# Designing a nanobody against a DUF7793 protein

The target is a DUF7793 domain-containing protein from Actinomycetes, possibly just one domain of the full protein.

Target sequence: MATADKGYRVSWDERAGVARTDWQPGAHCDLALAKAIDEEIHALGRGRVLSLVDLRDGVQIDRDAREYFIDQNPHYRAVALVADNAPARMLANFFLGLKRGENPVRMFGSEADAIAWLQAQP

Starting nanobody (VHH): QVQLVESGGGLVQAGGSLRLSCVVSGSTPDLVMVGWYRQAPGKQRELVAAIATVGNTEYVDSVKGRFTISKDNAKKTVYLQMNSLKPEDTADYFCNLVDLLNPKRQVWGQGTQVTVSS

Predicted complex (target, then binder):
């Protein structure tokens, strides 16, 4: 478990029952990193997960990485995006506008609201 | 390198209108937010309105229905139309550009003063 050195952390929050993706300040997500994150989510061994993604500190995401996340979403039951500032909300809205799959994706201004919503999903 | 130049500020009577312009020069990132912020004397700078590349907008509650942010991509200009101006709108207004995919990269303009008299 050596995720801190890569600019992101994938973890399982046992109490909340959600997978978490957290970013270090200044993180840069290229396509290789996007695939690594997806593999780490799958490796949690929890099937399709409820996922919490923290966008509050910003993250640089390359175009092909963005397209990969939009197109490659078989591992998620629902995704909550946490964004409490205008740039983070604009980025979250951009992703929401591109969403094509049937799994729910929704933006929240706080982590607590995001977790409550995720826990209510079927 | 990106540069922002604001214009359109001035003195206006309460109830009047002004249109602020922010001209963006240089190569911009593909996905940006351009925002208008304001700062009154002794107060913190606050976001007033913002518009993203895809057209999404955001406003602070105190200006909803009175201010409109828009863009003209051909002129590389972002506008803030300010109607029904009130004395509390008096402030320095600043244009800001944020790279949404690298949000620590921000550019600020020099500002333009808006004064609303009673």
């Amino acid at each position: 478990m050596a995720t801190a050195d890569k600019g992101y952390r994938v973890s399982w929050d046992e109490r909340a029952g959600v997978a978490r993706t957290d970013w270090q300040p200044g993180a840069h997500c290229d396509l290789a990193l996007a695939k690594a994150i997806d593999e780490e989510i799958h490796a949690l061994g929890r099937g399709r997960v409820l996922s919490l993604v923290d966008l509050r500190d910003g993250v640089q995401i390359d175009r092909d990485a963005r397209e990969y996340f939009i197109d490659q979403n078989p591992h998620y039951r629902a995704v909550a995006l946490v964004a409490d500032n205008a740039p983070a909300r604009m980025l979250a809205n951009f992703f929401l506008g591109l969403k094509r799959g049937e799994n729910p994706v929704r933006m929240f201004g706080s982590e607590a609201d995001a977790i409550a919503w995720l826990q209510a999903q079927p | 390198q990106v540069q922002l130049v604001e214009s359109g500020g001035g003195l206006v009577q309460a109830g009047g209108s002004l249109r602020l312009s922010c001209v963006v020069s240089g190569s911009t990132p593909d996905l940006v937010m351009v925002g208008w912020y304001r700062q009154a004397p002794g107060k913190q700078r606050e976001l007033v309105a913002a518009i993203a590349t895809v057209g999404n907008t955001e406003y602070v509650d105190s200006v909803k229905g009175r201010f409109t942010i828009s863009k003209d991509n051909a002129k590389k200009t972002v506008y803030l139309q300010m109607n029904s101006l009130k004395p509390e709108d008096t402030a320095d207004y600043f244009c800001n550009l944020v790279d949404l995919l690298n949000p620590k990269r921000q550019v600020w303009g020099q500002g333009t003063q808006v004064t609303v008299s009673s």

The site combines a largely hydrophobic helical stretch of the target, from Ala86 to Phe95, with the Gly58 to Ile61 loop and nearby Arg63 and Arg66. All structures and binding outcomes here are computational estimates, and none has been measured.

Numbering is sequential along each chain, with no antibody scheme applied. Every change is in the binder, and each variant is built on and compared with the current lead, initially the starting sequence.

## The charged edge and the binding loops

Carrying E58D + N102K, the binder is predicted to attach less firmly. In the current lead, CDR2's Glu58 forms a salt bridge with target Arg89, while CDR3's Asn102 only grazes target Gln60. Aspartate keeps the charge but has less reach, which may strain that bridge. The variant has no reliable pose, though, and either change could be responsible.

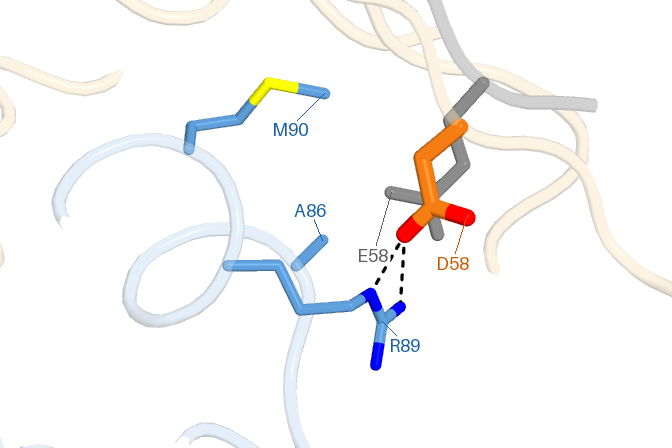
E58D near target Ala86, Arg89 and Met90, with the old side chain gray, the new one orange and target residues blue. Each close-up shows one of several predicted models, with close polar atoms joined by dashes; a bond that most other predictions lack is treated as absent in the text.

For the V98M + P103D variant, predicted affinity declines. In CDR3, Val98 rests on target Pro87 and Pro103 on target Gly58. A longer side chain or a more flexible, charged loop could upset that fit, but the model cannot place this variant with confidence.

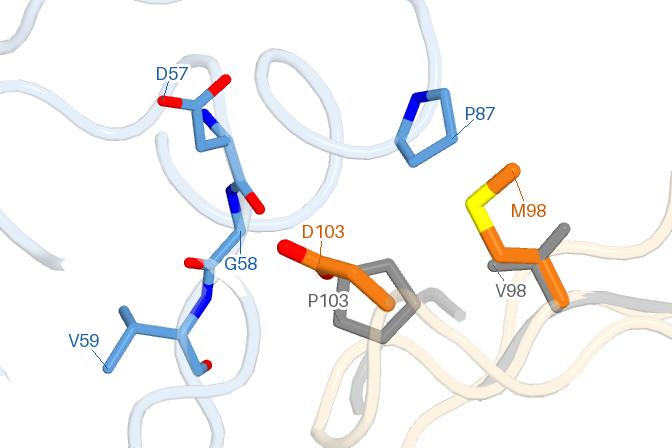
V98M + P103D laid onto the earlier pose, with target Asp57, Gly58, Val59 and Pro87.

Basically, L31P + L101F pushes predicted binding sharply upward, and this becomes the current lead. CDR1's position 31 touches target Phe94 with either residue. Leu101 packs on target Arg66, whereas Phe101 also reaches target Ile61, Leu91, Phe94 and Phe95, and the backbone hydrogen bond moves from target Gln60 to Ile61. Binder Pro103 also picks up target Val59. An aromatic ring filling a hydrophobic pocket is the likeliest explanation, although the changes are not separated.

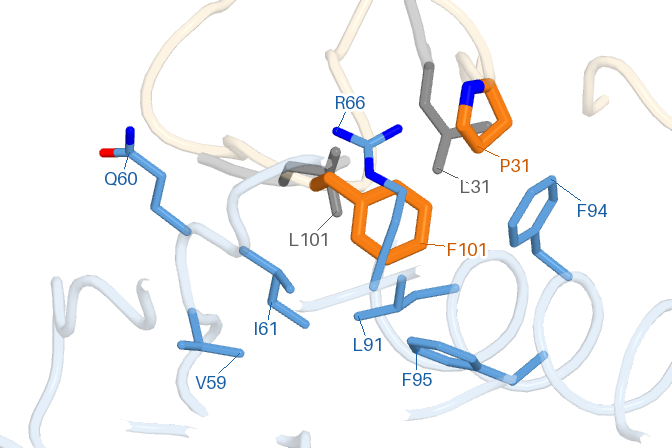
L31P + L101F with target Val59, Gln60, Ile61, Arg66, Leu91, Phe94 and Phe95.

## Around target Phe94

Carrying V54T + R105H, the binder is expected to attach more firmly, and both changes join the current lead. In CDR2, Val54 has no steady contact, but Thr54 packs on target Phe94. Binder Asn56 now meets target Asn93, while binder Pro103 loses target Val59. Position 105 makes no lasting contact either way. CDR2 may be settling closer to the helix, though an indirect effect of His105 remains possible.

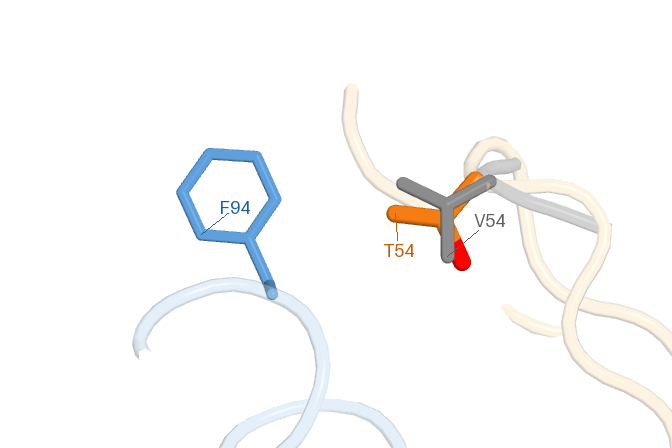
V54T beside target Phe94.

For the P31L + F101N variant, computed affinity declines steeply. Leu31 still touches target Phe94. Asn101 keeps the backbone bond to target Ile61 and hydrogen-bonds to target Arg66, which also gains a salt bridge with binder Asp30. The ring's packing is gone, however, and the new polar contacts apparently cannot replace it.

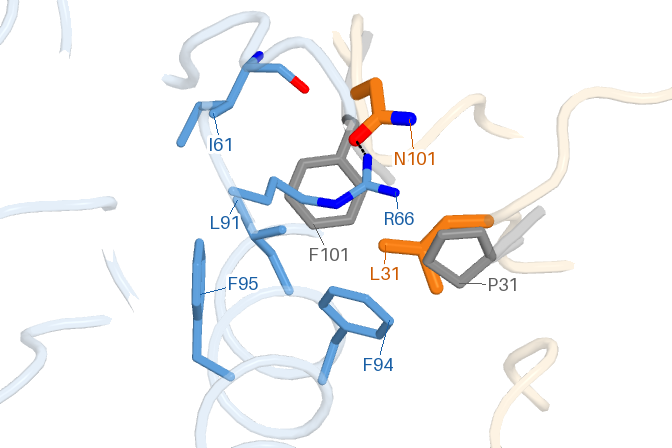
P31L + F101N with target Ile61, Arg66, Leu91, Phe94 and Phe95.

Basically, P31V sends predicted binding far downward. Pro31 lies against target Phe94, and the valine version has no dependable pose. Being hydrophobic is evidently not enough here. Valine's branching next to the backbone may suit this loop poorly.

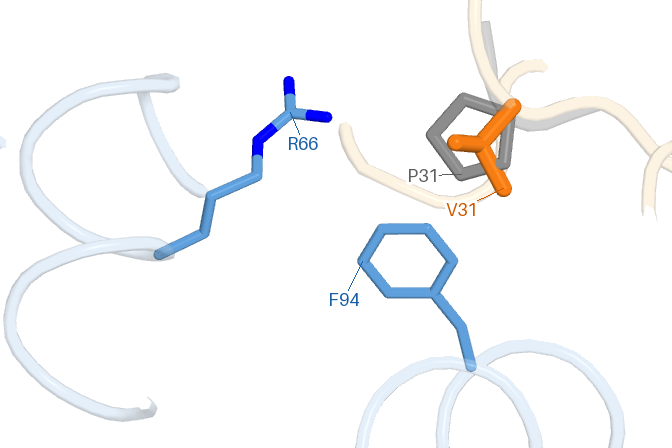
P31V laid onto the earlier pose, near target Arg66 and Phe94.

## The helix face at Pro87 and Met90, and its surroundings

Carrying L100P, the binder is predicted to attach much less firmly. Leu100 covers target Pro87 and Met90, and with proline the pose becomes uncertain. Proline has less reach and restricts the backbone right beside binder Phe101, so it could disturb both positions.

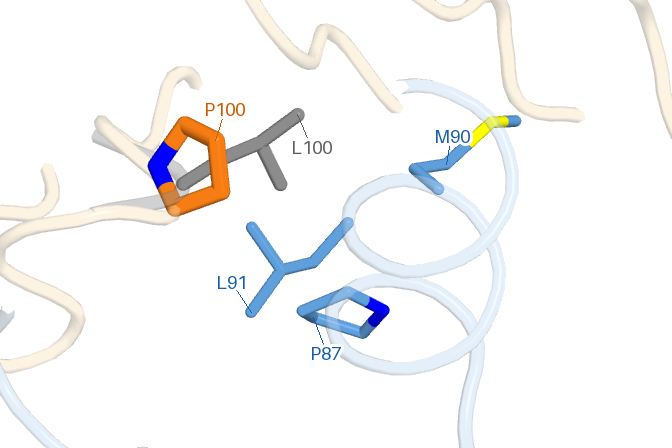
L100P laid onto the earlier pose, with target Pro87, Met90 and Leu91.

For the T54F variant, modelled affinity drops heavily. Phe54 keeps threonine's contact with target Phe94 and adds target Asn93, so the contacts do not explain the loss. Touching more of the target is no guarantee of a better design.

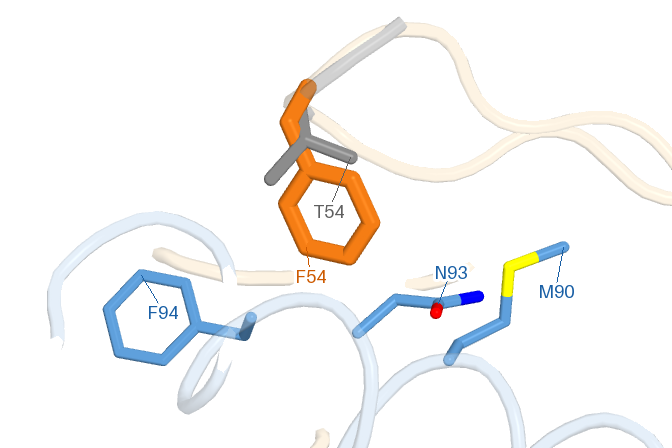
T54F with target Met90, Asn93 and Phe94.

Basically, L100S + K104R pushes expected binding a long way down, leaving no trustworthy pose. Lys104 only brushes target Gly26, and arginine keeps its charge. The stronger suspect is serine, which is too small and polar to replace leucine's cover over target Pro87 and Met90.

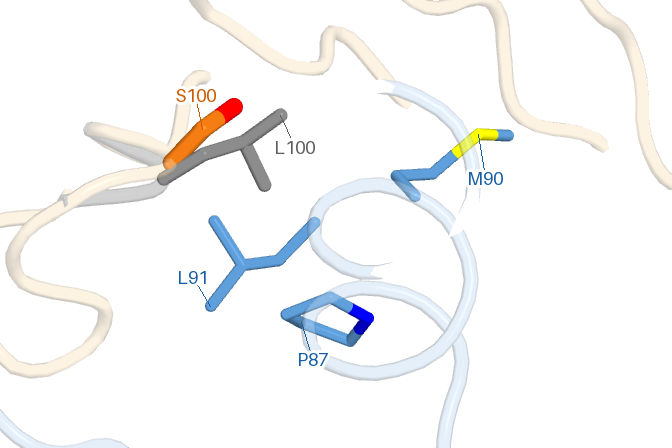
L100S laid onto the earlier pose, near target Pro87, Met90 and Leu91.

Carrying M33Y + L100V, the binder should attach far less firmly, according to the prediction. Met33 lies across target Ala86, Pro87 and Met90, sharing the latter two with binder Leu100. A rigid ring and a shorter aliphatic side chain may both fit this patch badly, but no convincing pose emerges to tell.

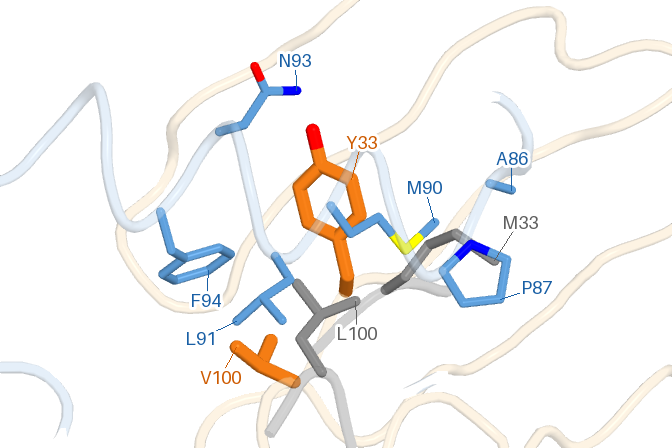
M33Y + L100V with target Ala86, Pro87, Met90, Leu91, Asn93 and Phe94.

For the F101P + P103L variant, predicted affinity falls sharply, and the placement is unreliable. Proline at 101 removes the pocket-filling ring and the backbone NH, which may be needed for the bond to target Ile61. Replacing Pro103, which sits on target Gly58, could also reshape CDR3.

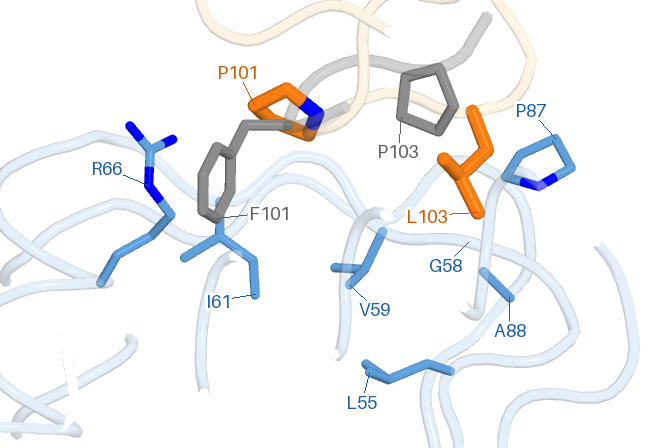
F101P + P103L with target Leu55, Gly58, Val59, Ile61, Arg66, Pro87 and Ala88.

Basically, T57S + E58N drives computed binding strongly downward, again without a settled pose. Thr57 hardly touches target Met90, whereas Glu58 packs on target Ala86, Arg89 and Met90 and pairs with the arginine's charge. Asparagine is shorter and neutral, so losing that salt bridge is a plausible cause.

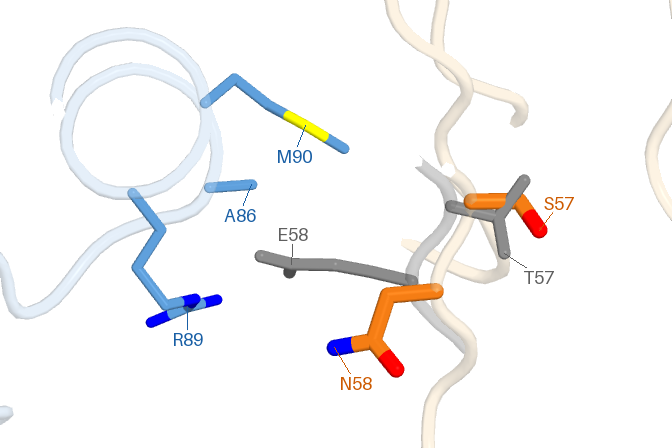
T57S + E58N laid onto the earlier pose, with target Ala86, Arg89 and Met90.

Carrying A50Y + L100Y, the binder is predicted to hold on far more weakly. Ala50 just reaches target Met90, which binder Leu100 already covers. The tyrosines may crowd this spot, though the pose is too uncertain to show it. Leucine's size and shape seem hard to replace.

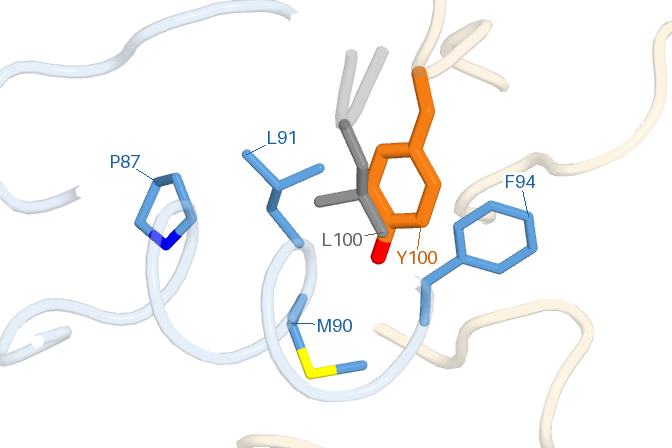
L100Y with target Pro87, Met90, Leu91 and Phe94.

## The CDR1 and CDR2 rim

For the D30E + T54Y variant, predicted affinity holds about steady, so the current lead stays. Asp30's backbone-mediated hydrogen bond with target Arg66 gives way to glancing contacts between Glu30 and target Arg63 and Arg66. Tyr54 extends the packing from target Phe94 to Met90 and Asn93, and hydrogen-bonds to the Met90 backbone. Meanwhile, binder Asn56 and Glu58 lose their packing on target Asn93 and Arg89, respectively, so gains and losses may cancel. The hydroxyl could explain why tyrosine fares better than phenylalanine, but D30E clouds that comparison.

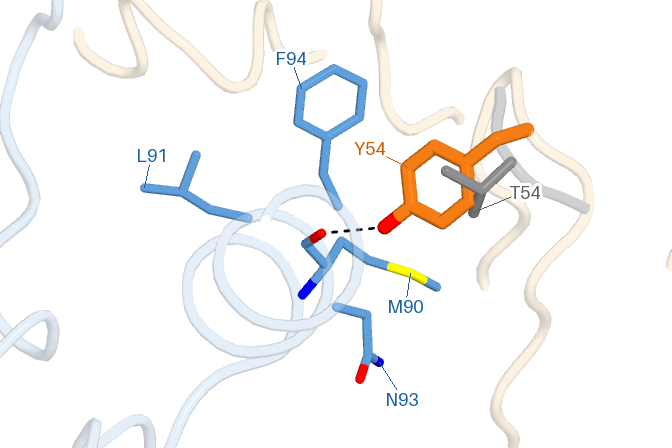
T54Y with target Met90, Leu91, Asn93 and Phe94.

Basically, P31S moves predicted binding upward, and it enters the current lead. Ser31 only skims target Phe94, where proline packs against it, and binder Thr54 loses that ring too. In exchange, binder Asp30 forms a salt bridge with target Arg63. A small, unbranched residue may let CDR1 position that aspartate better, which would also fit valine's poor showing.

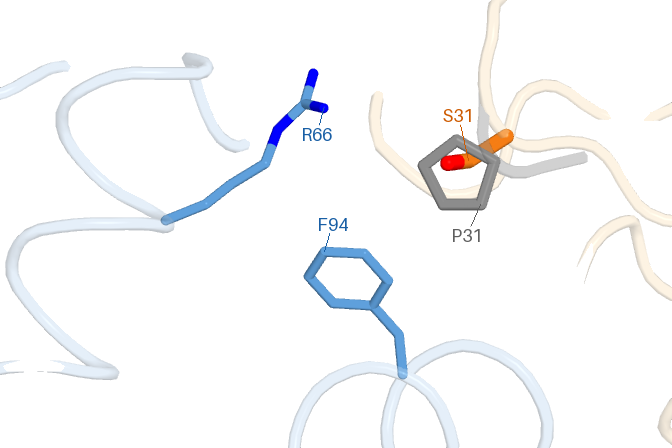
P31S near target Arg66 and Phe94.

Carrying N56K + T57I, the binder is expected to attach much less firmly, and its pose shifts. Asn56 packs on target Met90 and Asn93, while Lys56 merely brushes Asn93. Ile57 loses threonine's faint contact with target Met90. A long, positive side chain may fit poorly on this arginine-bearing helix, though isoleucine could contribute.

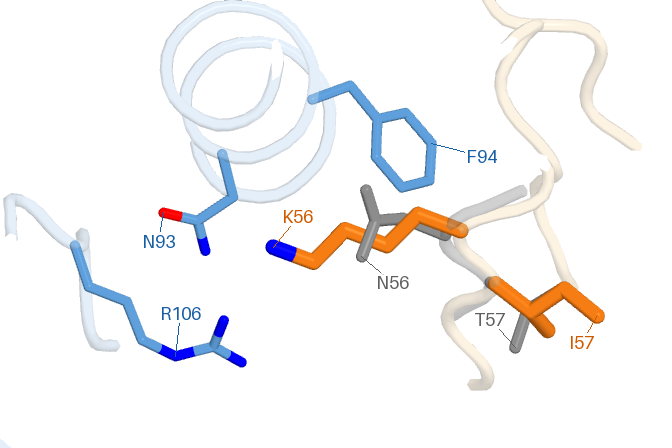
N56K + T57I with the old binder laid onto the new pose, near target Asn93, Phe94 and Arg106.

For the N56S variant, modelled affinity declines. Serine stays polar but barely reaches target Met90 and Asn93. Since this change comes alone, it suggests that asparagine's extra length provides useful packing.

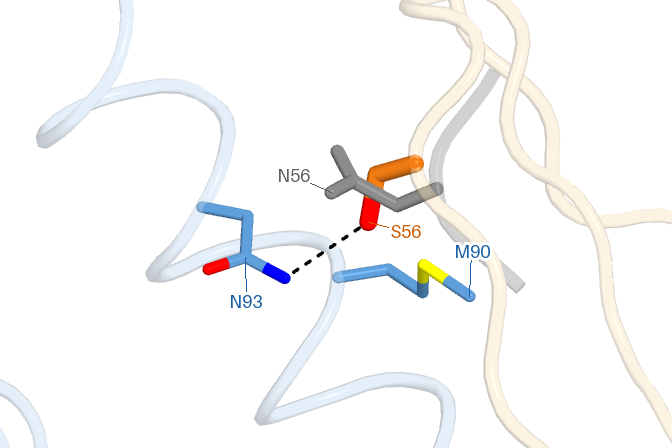
N56S with target Met90 and Asn93.

## What this target wants from a binder

The best design is the P31S variant, which differs from the start by L31S + V54T + L101F + R105H. It is predicted to bind far better than the starting nanobody, with moderate confidence in the modelled interface.

Final sequence: QVQLVESGGGLVQAGGSLRLSCVVSGSTPDSVMVGWYRQAPGKQRELVAAIATTGNTEYVDSVKGRFTISKDNAKKTVYLQMNSLKPEDTADYFCNLVDLFNPKHQVWGQGTQVTVSS

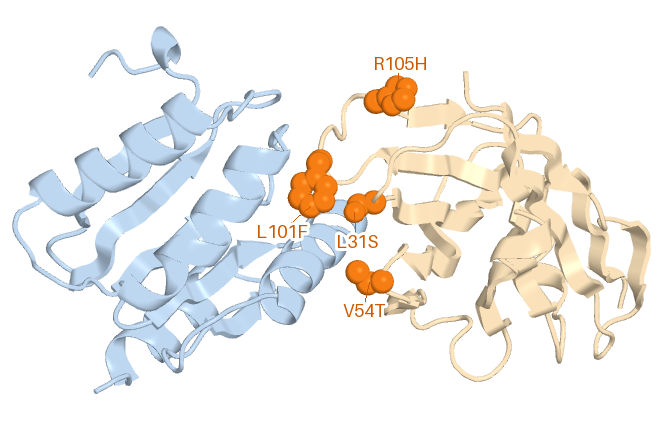
The final complex, with the target pale blue, the binder pale orange and side chains that differ from the start as orange spheres.

The predictions favor a hydrophobic center. Binder Phe101 puts an aromatic ring among target Ile61, Arg66, Leu91, Phe94 and Phe95, with a backbone hydrogen bond to Ile61. Binder Leu100 and Met33 supply medium-sized, nonpolar side chains over target Pro87 and Met90, and binder Ala52 also packs on Met90.

Around that center, they favor acidic partners for the target's arginines, with binder Glu58 meeting Arg89 and binder Asp30 meeting Arg63. Small polar residues suit the binder's rim: serine at 31, threonine at 54 and asparagine at 56.

They disfavor Val31, Phe54, Ser56 and Pro100 in the binder, each tested alone. On the weaker evidence of paired changes, they also argue against other replacements for Leu100, a polar residue or proline at 101, replacing Pro103, and shortening or neutralizing Glu58.